Mutating an antibody against an acylphosphatase

The target is an acylphosphatase from Tropicimonas: MEWDVVKVRVHGRVQGVGYRAWCREEAAVRGLNGWVRNESDGSVTVLIAGPTSTVAEMARLLEHGPSAARVTEVESAHHSGKVAQGFRIEL

The starting binder is an antibody Fv: VH: EVQLVESGGGLVQPGGSLRLSCAASGFTFSIYLMHWVRQAPGKGLEWVAYIYIRRGETYYADSVKGRFTISADTSKNTAYLQMNSLRAEDTAVYYCARSLGRIEFFFGTLAYWGQGTLVTVSS VL: DIQMTQSPSSLSASVGDRVTITCRASQSISNYLAWYQQKPGKAPKLLIYSTVVLESGVPSRFSGSRSGTDFTLTISSLQPEDFATYYCQQSYDTSSLTFGQGTKVEIK

Modelled complex:
């Protein structure tokens, strides 16, 4: 099974709306590794690693976020490097 | 509620020009990719071009490069395909389509399609 | 360009049959493979993206799978509304998207 590592950055009304907690829960249910973090510019960065199709499903969810979020812009890039097992919220 | 409506197809002589329009509604037009895909009568699907609207970046199939130009007008939520130096092999139904998502992972997957507009290139 | 070769070109089947359509990529495309359904006179409809993920509203009798560069669309129990032409499409090379030539599924 092909494996992918993708870093996603979401902009908009995405902090203070439960984005990180929602992201961790959705990633954990899917068995994805990675992390989610608030950025100083108000954006949220998410790293997701796992089977390519599972990463695709999660990436589509990240474009919308939880119901309280308003995502206006999304960026992504493939990421090189090791990703620790488990999914966590980072500072 | 995503809707795409093509127009501008018709009969044109070889060497002629035609401009197709794709009016879009039900989504934020400027942050997605718009594609043109064509289908010759009785044949399969052939990707033609796409535009990354926000960045103005365009890509073309080799078969149309130099002859076709894709563009978008965000004030009208409309994508265009300007077709010049038309040939008989350009005869097809032309569909516009929107990308599945807003990230690179989804740029090449075509989730929403218009009804198509027929272009016939014949003397 | 990445060539996508579908087989068979056409098939005849009865309602209730299990139908299998294959698509072979000329090189590795990872899981960047979509399946579309097209009925006569209509635009294509996205069925499956990323090899296995069903688009919203697509019945669960449709499924996708992969073995290396060979991709399979399966309809577990063919319904009357499934008689159509099916296309695979790679999106691995975003500078040159390519479709398979199509597989027509007809009433036996």
């Amino acid at each position: 099974m092909e494996w992918d590592v993708v870093k996603v950055r979401v902009h908009g009304r995405v902090q203070g709306v439960g984005y990180r907690a929602w992201c961790r829960e959705e990633a954990a249910v899917r068995g994805l590794n990675g992390w989610v973090r608030n950025e100083s510019d108000g954006s949220v960065t998410v790293l997701i690693a796992g089977p390519t199709s599972t990463v695709a499903e999660m990436a589509r969810l990240l474009e919308h976020g939880p119901s309280a979020a308003r995502v206006t812009e999304v960026e992504s890039a493939h990421h090189s490097g090791k990703v620790a097992q488990g999914f966590r919220i980072e500072l | 509620e995503v809707q795409l409506v093509e127009s501008g197809g018709g009969l044109v002589q070889p060497g002629g020009s035609l401009r197709l329009s794709c009016a879009a509604s039900g989504f934020t037009f400027s942050i997605y990719l718009m594609h043109w895909v064509r289908q010759a009568p009785g044949k399969g699907l052939e990707w033609v071009a796409y535009i990354y609207i926000r960045r103005g970046e365009t890509y073309y199939a080799d078969s149309v490069k130099g002859r076709f130009t894709i563009s978008a007008d965000t004030s009208k939520n409309t994508a265009y395909l300007q077709m010049n130096s038309l040939r008989a092999e350009d005869t097809a139904v032309y569909y516009c389509a929107r990308s599945l998502g807003r990230i690179e992972f989804f740029f090449g997957t075509l989730a929403y399609w218009g009804q198509g507009t027929l272009v016939t290139v014949s003397s | 360009d990445i060539q996508m070769t579908q087989s068979p070109s056409s098939l005849s089947a009865s309602v209730g049959d299990r139908v299998t359509i294959t698509c072979r990529a000329s090189q590795s495309i990872s899981n960047y493979l979509a399946w579309y359904q097209q009925k006569p006179g209509k635009a294509p409809k996205l069925l499956i993206y990323s090899t296995v993920v069903l688009e919203s509203g697509v019945p669960s009798r449709f499924s996708g799978s992969r073995s290396g560069t060979d991709f399979t669309l399966t309809i577990s129990s063919l319904q009357p509304e499934d008689f159509a032409t099916y296309y695979c499409q790679q999106s691995y090379d975003t500078s040159s998207l390519t479709f398979g030539q199509g597989t027509k599924v007809e009433i036996k």

Heavy-chain residues are prefixed H:, light-chain residues L:, and target residues have no prefix. Numbering is sequential along each chain, with no antibody scheme applied.

The site covers a helical face of the target, from Thr52 to His64, and neighbouring strands that include Val6 and Thr72 to His78. CDR-H3 lies across both, while the light chain meets the helix and the N-terminus. Every structure and every effect on binding here is a computational prediction, not a measurement. Each variant is built on, and compared with, the best design so far, the incumbent.

Which binds more tightly, the starting design or a variant with asparagine in place of H:Arg102? The starting design does, by prediction. This CDR-H3 arginine hydrogen-bonds to the backbone of Glu63 and Val71 and rests against Glu63 and Val74. Asparagine probably cannot reach as far, though the variant's pose is too uncertain to tell.

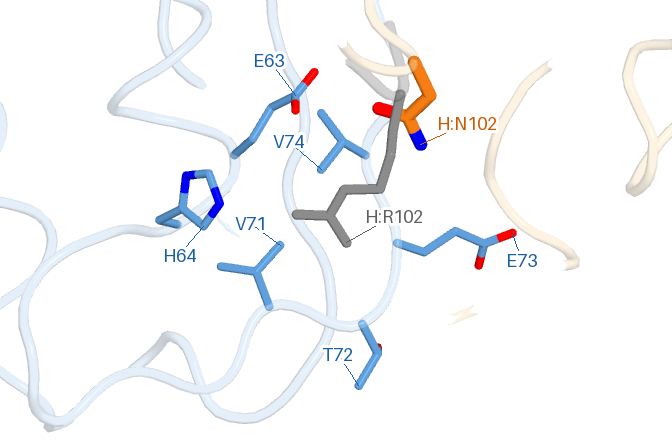
Asparagine (orange) in place of H:Arg102 (gray), laid onto the earlier design's pose, with target residues including Glu63, Val71 and Val74 in blue. Each close-up shows one of several predicted models, with close polar atoms joined by dashes; only those that persist from model to model count as bonds in the text.

With arginine in place of L:Ser30, how does the binder compare? It is predicted to bind better, and becomes the incumbent. The CDR-L1 serine only grazes Glu2 and Thr52, whereas arginine forms a salt bridge with Asp4, and H:Ile103 picks up Val8. Either contact may contribute in this pose.

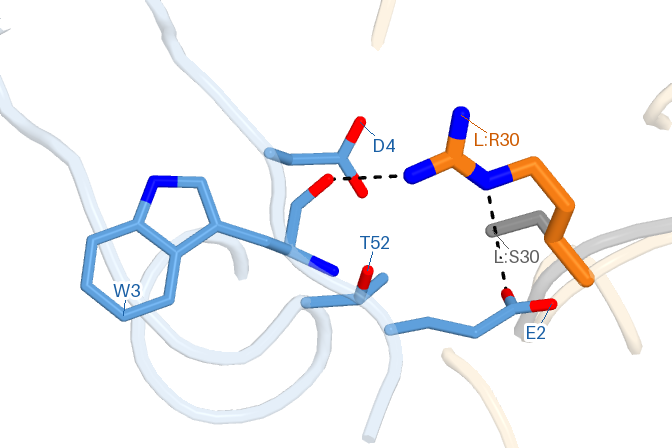
Arginine in place of L:Ser30, with Glu2, Asp4 and Thr52.

Is it true that tyrosine in place of H:Ile31 would impair recognition? No, predicted recognition holds steady, and isoleucine stays. The CDR-H1 ring leans on Thr72, which isoleucine hardly reaches. Elsewhere, gains such as H:Phe105 meeting His78 may be offset by losses such as the hydrogen bond from L:Tyr49 to Arg60.

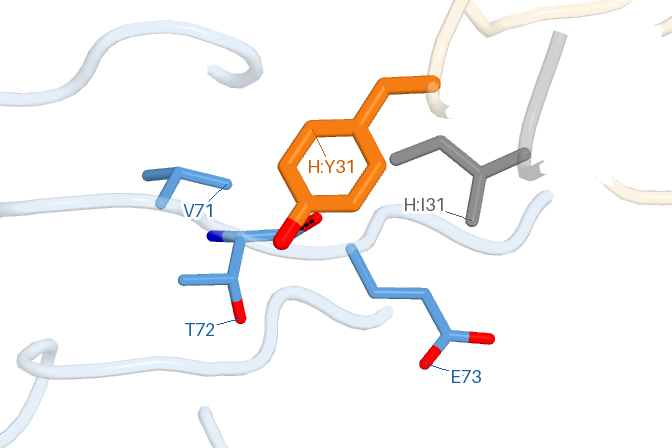
Tyrosine in place of H:Ile31, with Val71, Thr72 and Glu73.

Would you expect phenylalanine in place of L:Val52 to help? No, it is predicted to hinder engagement, so valine stays. The ring makes fuller contact with Ser53 from CDR-L2, and L:Val53 gains Glu57. These contacts do not explain the setback.

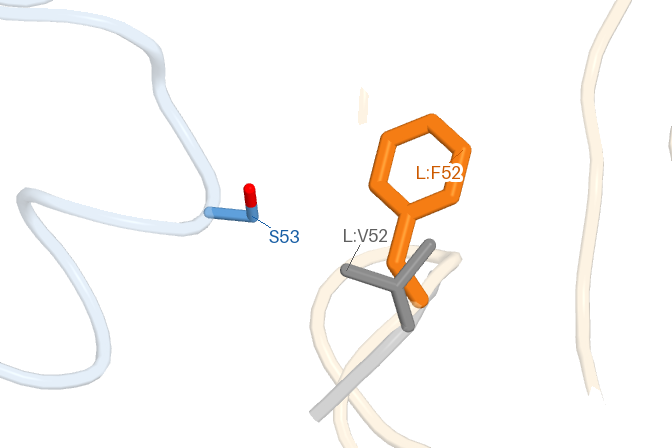
Phenylalanine in place of L:Val52, with Ser53.

Does glutamine in place of H:Leu100 make the antibody bind better? No, predicted binding is far worse, and no reliable pose emerges. The CDR-H3 leucine lies against Arg60. An arginine has a hydrocarbon stem beneath its charged tip, which plausibly favors a compact nonpolar partner over an amide.

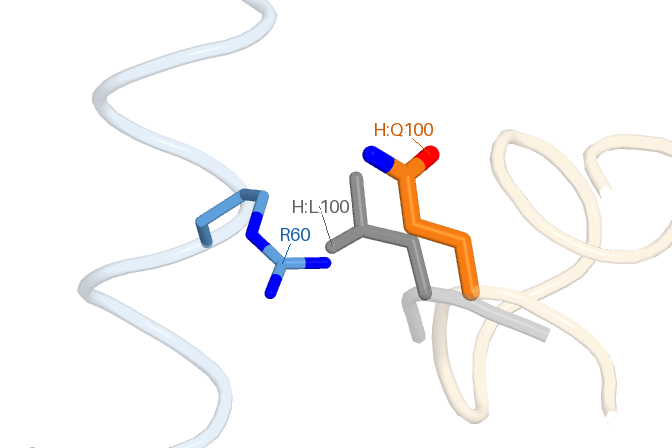
Glutamine in place of H:Leu100, with Arg60.

Does serine in place of H:Ile103 enhance binding? Yes, the predicted gain is large, and this variant takes over as incumbent. Isoleucine sits against Val8 and Val74. Serine keeps Val74 and hydrogen-bonds to Glu63 and Ser76, apparently linking helix and strand with a small hydroxyl. Nearby, H:Phe105 shifts from Ala56 toward Ser76, Ala77 and His78.

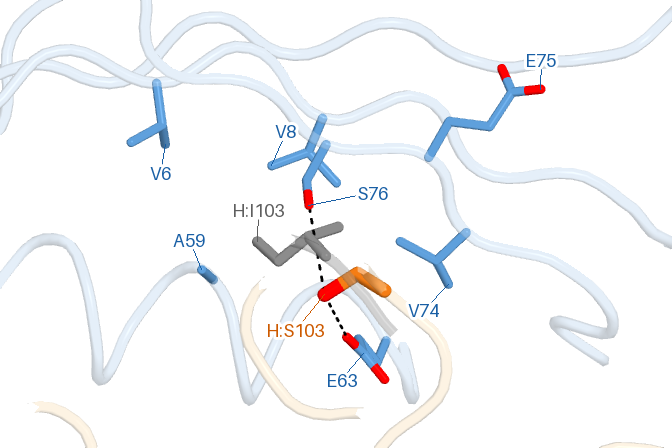
Serine in place of H:Ile103, with Val8, Glu63, Val74 and Ser76.

Which holds the target more tightly, the incumbent or a variant with tryptophan in place of H:Leu100? The prediction favors the incumbent. Tryptophan still touches Arg60, but the backbone hydrogen bond from this position is gone. Although H:Glu104 gains bonds to Ser76, H:Arg102 loses Val74 and H:Phe105 loses Val6, suggesting that the bulk displaces the loop.

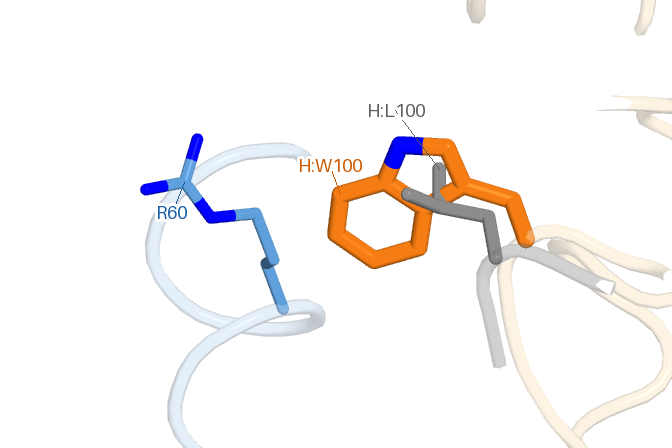
Tryptophan in place of H:Leu100, with Arg60.

How does the binder fare with glycine in place of L:Arg30? Comparably, by prediction, so arginine stays. In the incumbent's pose, arginine now rests on His78 and hydrogen-bonds to it, rather than pairing with Asp4. Glycine makes no lasting contact, so the His78 interaction seems dispensable.

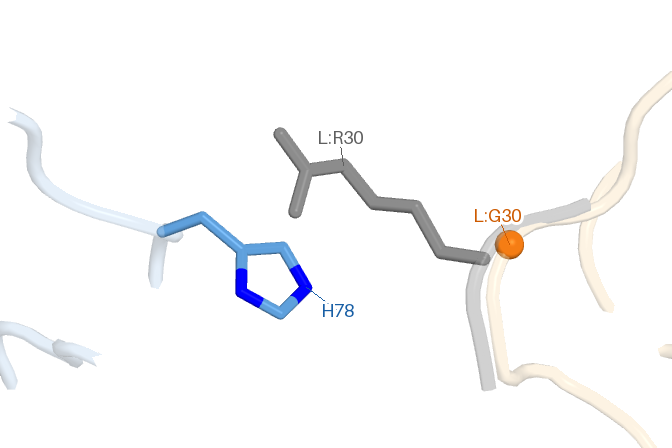
Glycine in place of L:Arg30, with His78.

Would phenylalanine in place of H:Arg55 impair recognition? Yes, severely, according to the prediction. The CDR-H2 arginine only brushes Val74 and Glu75. Phenylalanine settles on Glu73, while H:Arg54 loses its packing there. Removing a positive charge beside two glutamates is a plausible cause.

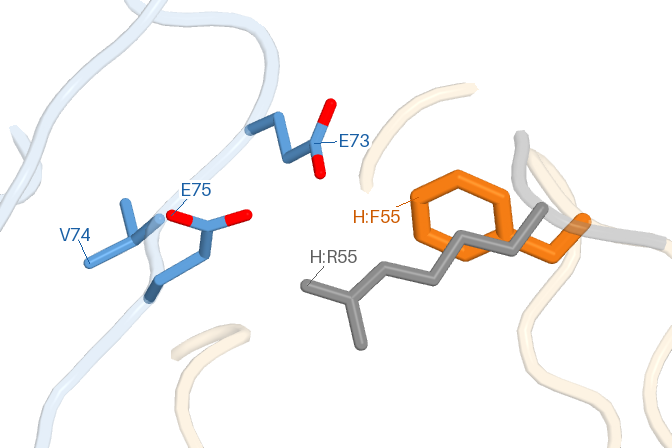
Phenylalanine in place of H:Arg55, with Glu73, Val74 and Glu75.

Should tyrosine in place of L:Arg30 help engagement? No, modelled engagement is unaffected, and the incumbent stands. The ring lies against His78 without arginine's hydrogen bond. H:Glu104 and H:Phe105 gain backbone bonds to Ser76 and H:Arg54 leaves Glu73, to no net effect.

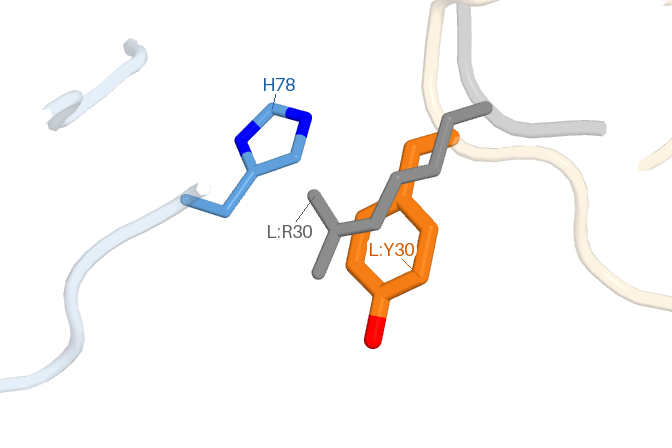
Tyrosine in place of L:Arg30, with His78.

Does binding go up with glutamate in place of H:Phe106? No, it is predicted to fall sharply, and the pose becomes uncertain. This CDR-H3 ring covers Ala59, Arg60 and Glu63 on the helix. Glutamate presumably forfeits that nonpolar cover and brings a like charge close to Glu63.

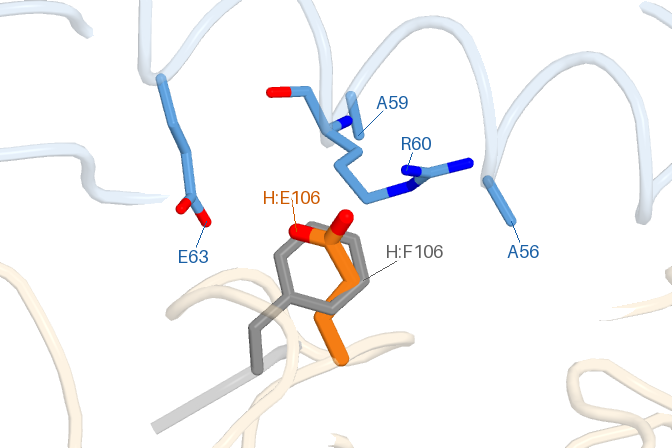
Glutamate in place of H:Phe106, with Ala59, Arg60 and Glu63.

Does isoleucine in place of L:Tyr49 enhance binding? No, predicted binding is unaltered, and tyrosine is kept. Isoleucine nestles against Arg60, which the framework tyrosine only skims in the incumbent. CDR-H3 gains bonds to Ser76, but H:Arg54 loses Glu73 and L:Val53 loses Glu57, perhaps cancelling the benefit.

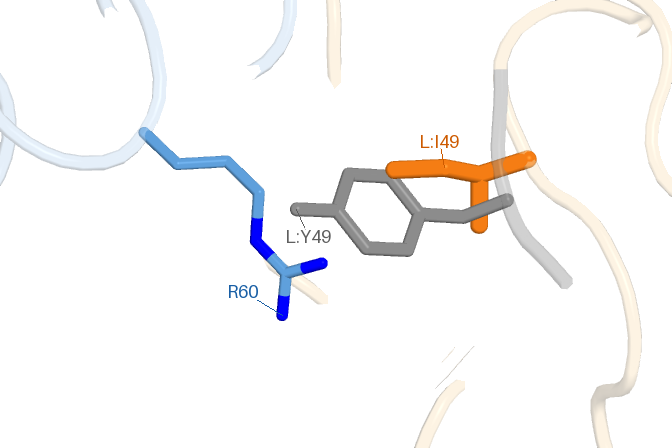
Isoleucine in place of L:Tyr49, with Arg60.

Which is the tighter binder, the incumbent or a variant with glutamine in place of L:Arg30? Neither; they are predicted to be equivalent, and arginine remains. Glutamine keeps a hydrogen bond to His78 but not the packing. Together with glycine and tyrosine, it suggests that this position now needs neither charge nor size.

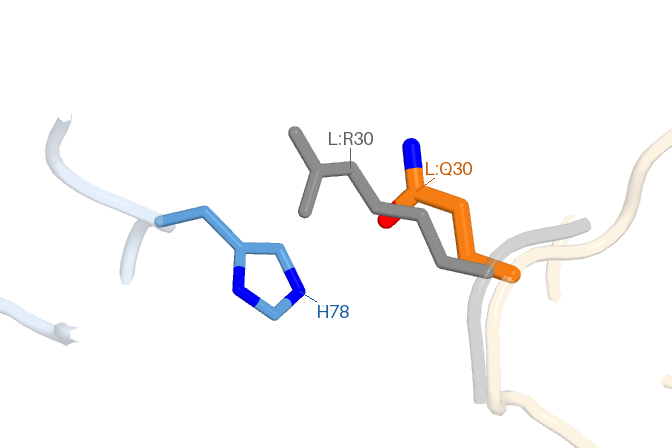
Glutamine in place of L:Arg30, with His78.

How does a variant with proline in place of L:Tyr32 compare? Its computed binding is similar, so the incumbent stays. The CDR-L1 tyrosine packs against His78 and hydrogen-bonds to it, while proline has no steady target contact. Again, His78 seems to contribute little.

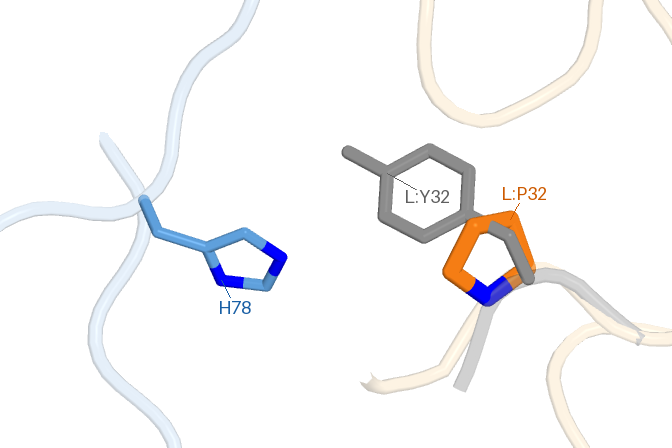
Proline in place of L:Tyr32, with His78.

Is it true that phenylalanine in place of H:Ser103 would impair recognition? Yes, the predicted loss is large. The ring spreads over Val8, Ala59, Glu63, Val74 and Ser76, but serine's hydrogen bonds vanish, as does the bond from H:Arg102 to Val71. As with isoleucine, nonpolar bulk seems a poor substitute for a well-placed hydroxyl.

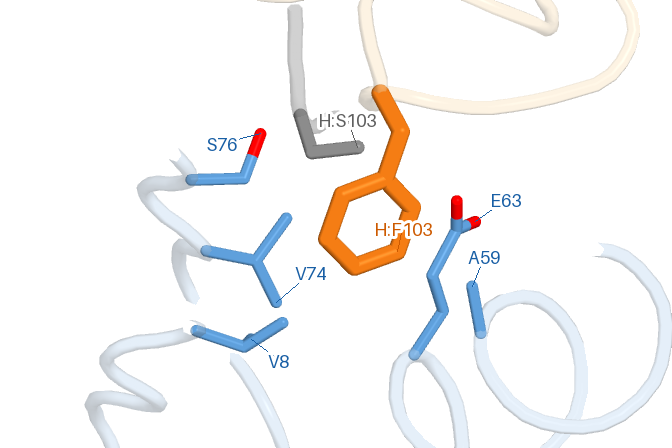
Phenylalanine in place of H:Ser103, with Val8, Ala59, Glu63, Val74 and Ser76.

Would you expect leucine in place of H:Phe105 to help? Yes, it is predicted to help, and the variant becomes the incumbent. Leucine gives up Ala59, Ala77 and His78 but keeps Val6 and Ser76. Its backbone and that of H:Glu104 now hydrogen-bond to Ser76, and H:Arg102 regains packing on Glu63. The smaller side chain may seat the loop better, although similar Ser76 bonds appear in variants that do not improve.

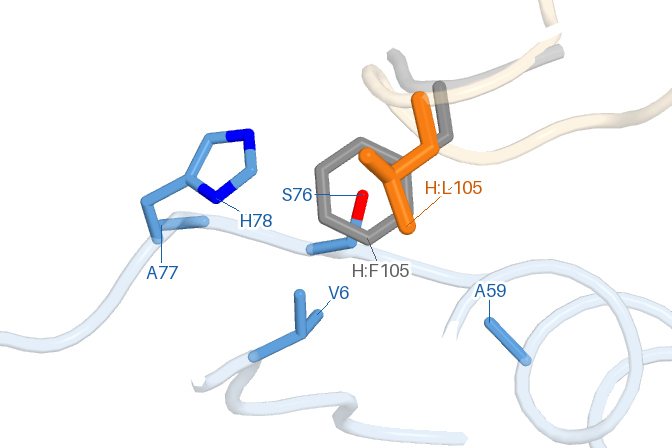
Leucine in place of H:Phe105, with Val6, Ala59, Ser76 and His78.

On this incumbent, does tyrosine in place of H:Ile31 improve binding? No, predicted binding stays about the same, and isoleucine is retained. Both residues rest on Thr72. Tyrosine adds a hydrogen bond to Arg70, perhaps offset by H:Arg102 losing its packing on Glu63.

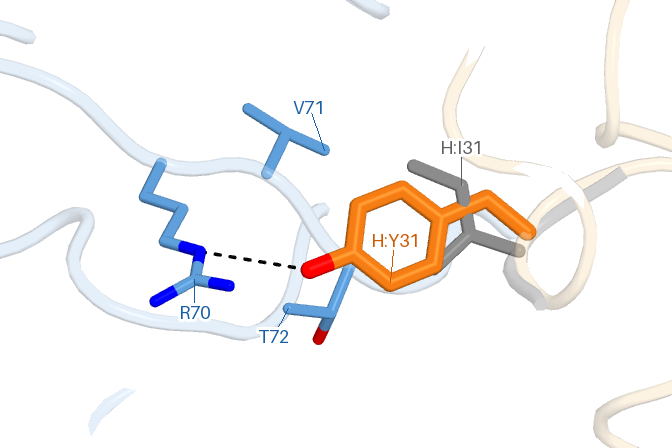
Tyrosine in place of H:Ile31, with Arg70 and Thr72.

Does serine in place of H:Leu100 enhance binding? No, it greatly reduces predicted binding. Serine scarcely reaches Arg60, and H:Arg102 stops packing on Glu63. Taken with glutamine and tryptophan, this points to a need for a nonpolar side chain of moderate size.

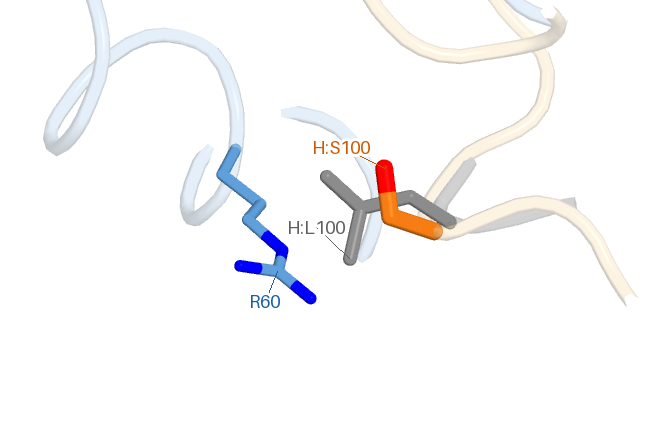
Serine in place of H:Leu100, with Arg60.

The best design overall, predicted to bind far better than the start, carries L:Arg30, H:Ser103 and H:Leu105: VH: EVQLVESGGGLVQPGGSLRLSCAASGFTFSIYLMHWVRQAPGKGLEWVAYIYIRRGETYYADSVKGRFTISADTSKNTAYLQMNSLRAEDTAVYYCARSLGRSELFFGTLAYWGQGTLVTVSS VL: DIQMTQSPSSLSASVGDRVTITCRASQSIRNYLAWYQQKPGKAPKLLIYSTVVLESGVPSRFSGSRSGTDFTLTISSLQPEDFATYYCQQSYDTSSLTFGQGTKVEIK

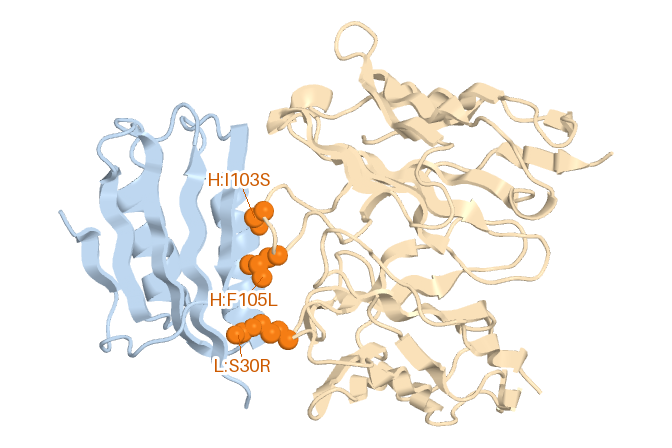
The final complex, target pale blue and binder pale orange, with side chains that differ from the start as orange spheres.

What, then, does this target want? The predictions favor an interface carried by CDR-H3: leucine at H:100 against Arg60, a long arginine at H:102 reaching Glu63 and Val71, a small hydroxyl at H:103 between Glu63 and Ser76, leucine rather than phenylalanine at H:105 over Val6, and an aromatic ring at H:106 on the helix. They also favor arginine at H:55, which forms a salt bridge with Glu73 in the final model. The peripheral positions H:31, L:32 and L:49 tolerate the substitutions tried, as does L:30 once H:Ser103 is present.

The predictions argue against polar side chains at H:100, shortening H:Arg102, an acid at H:106, and large rings at H:55, H:100, H:103 or L:52. On this surface, touching more of the target is no guarantee of better predicted binding.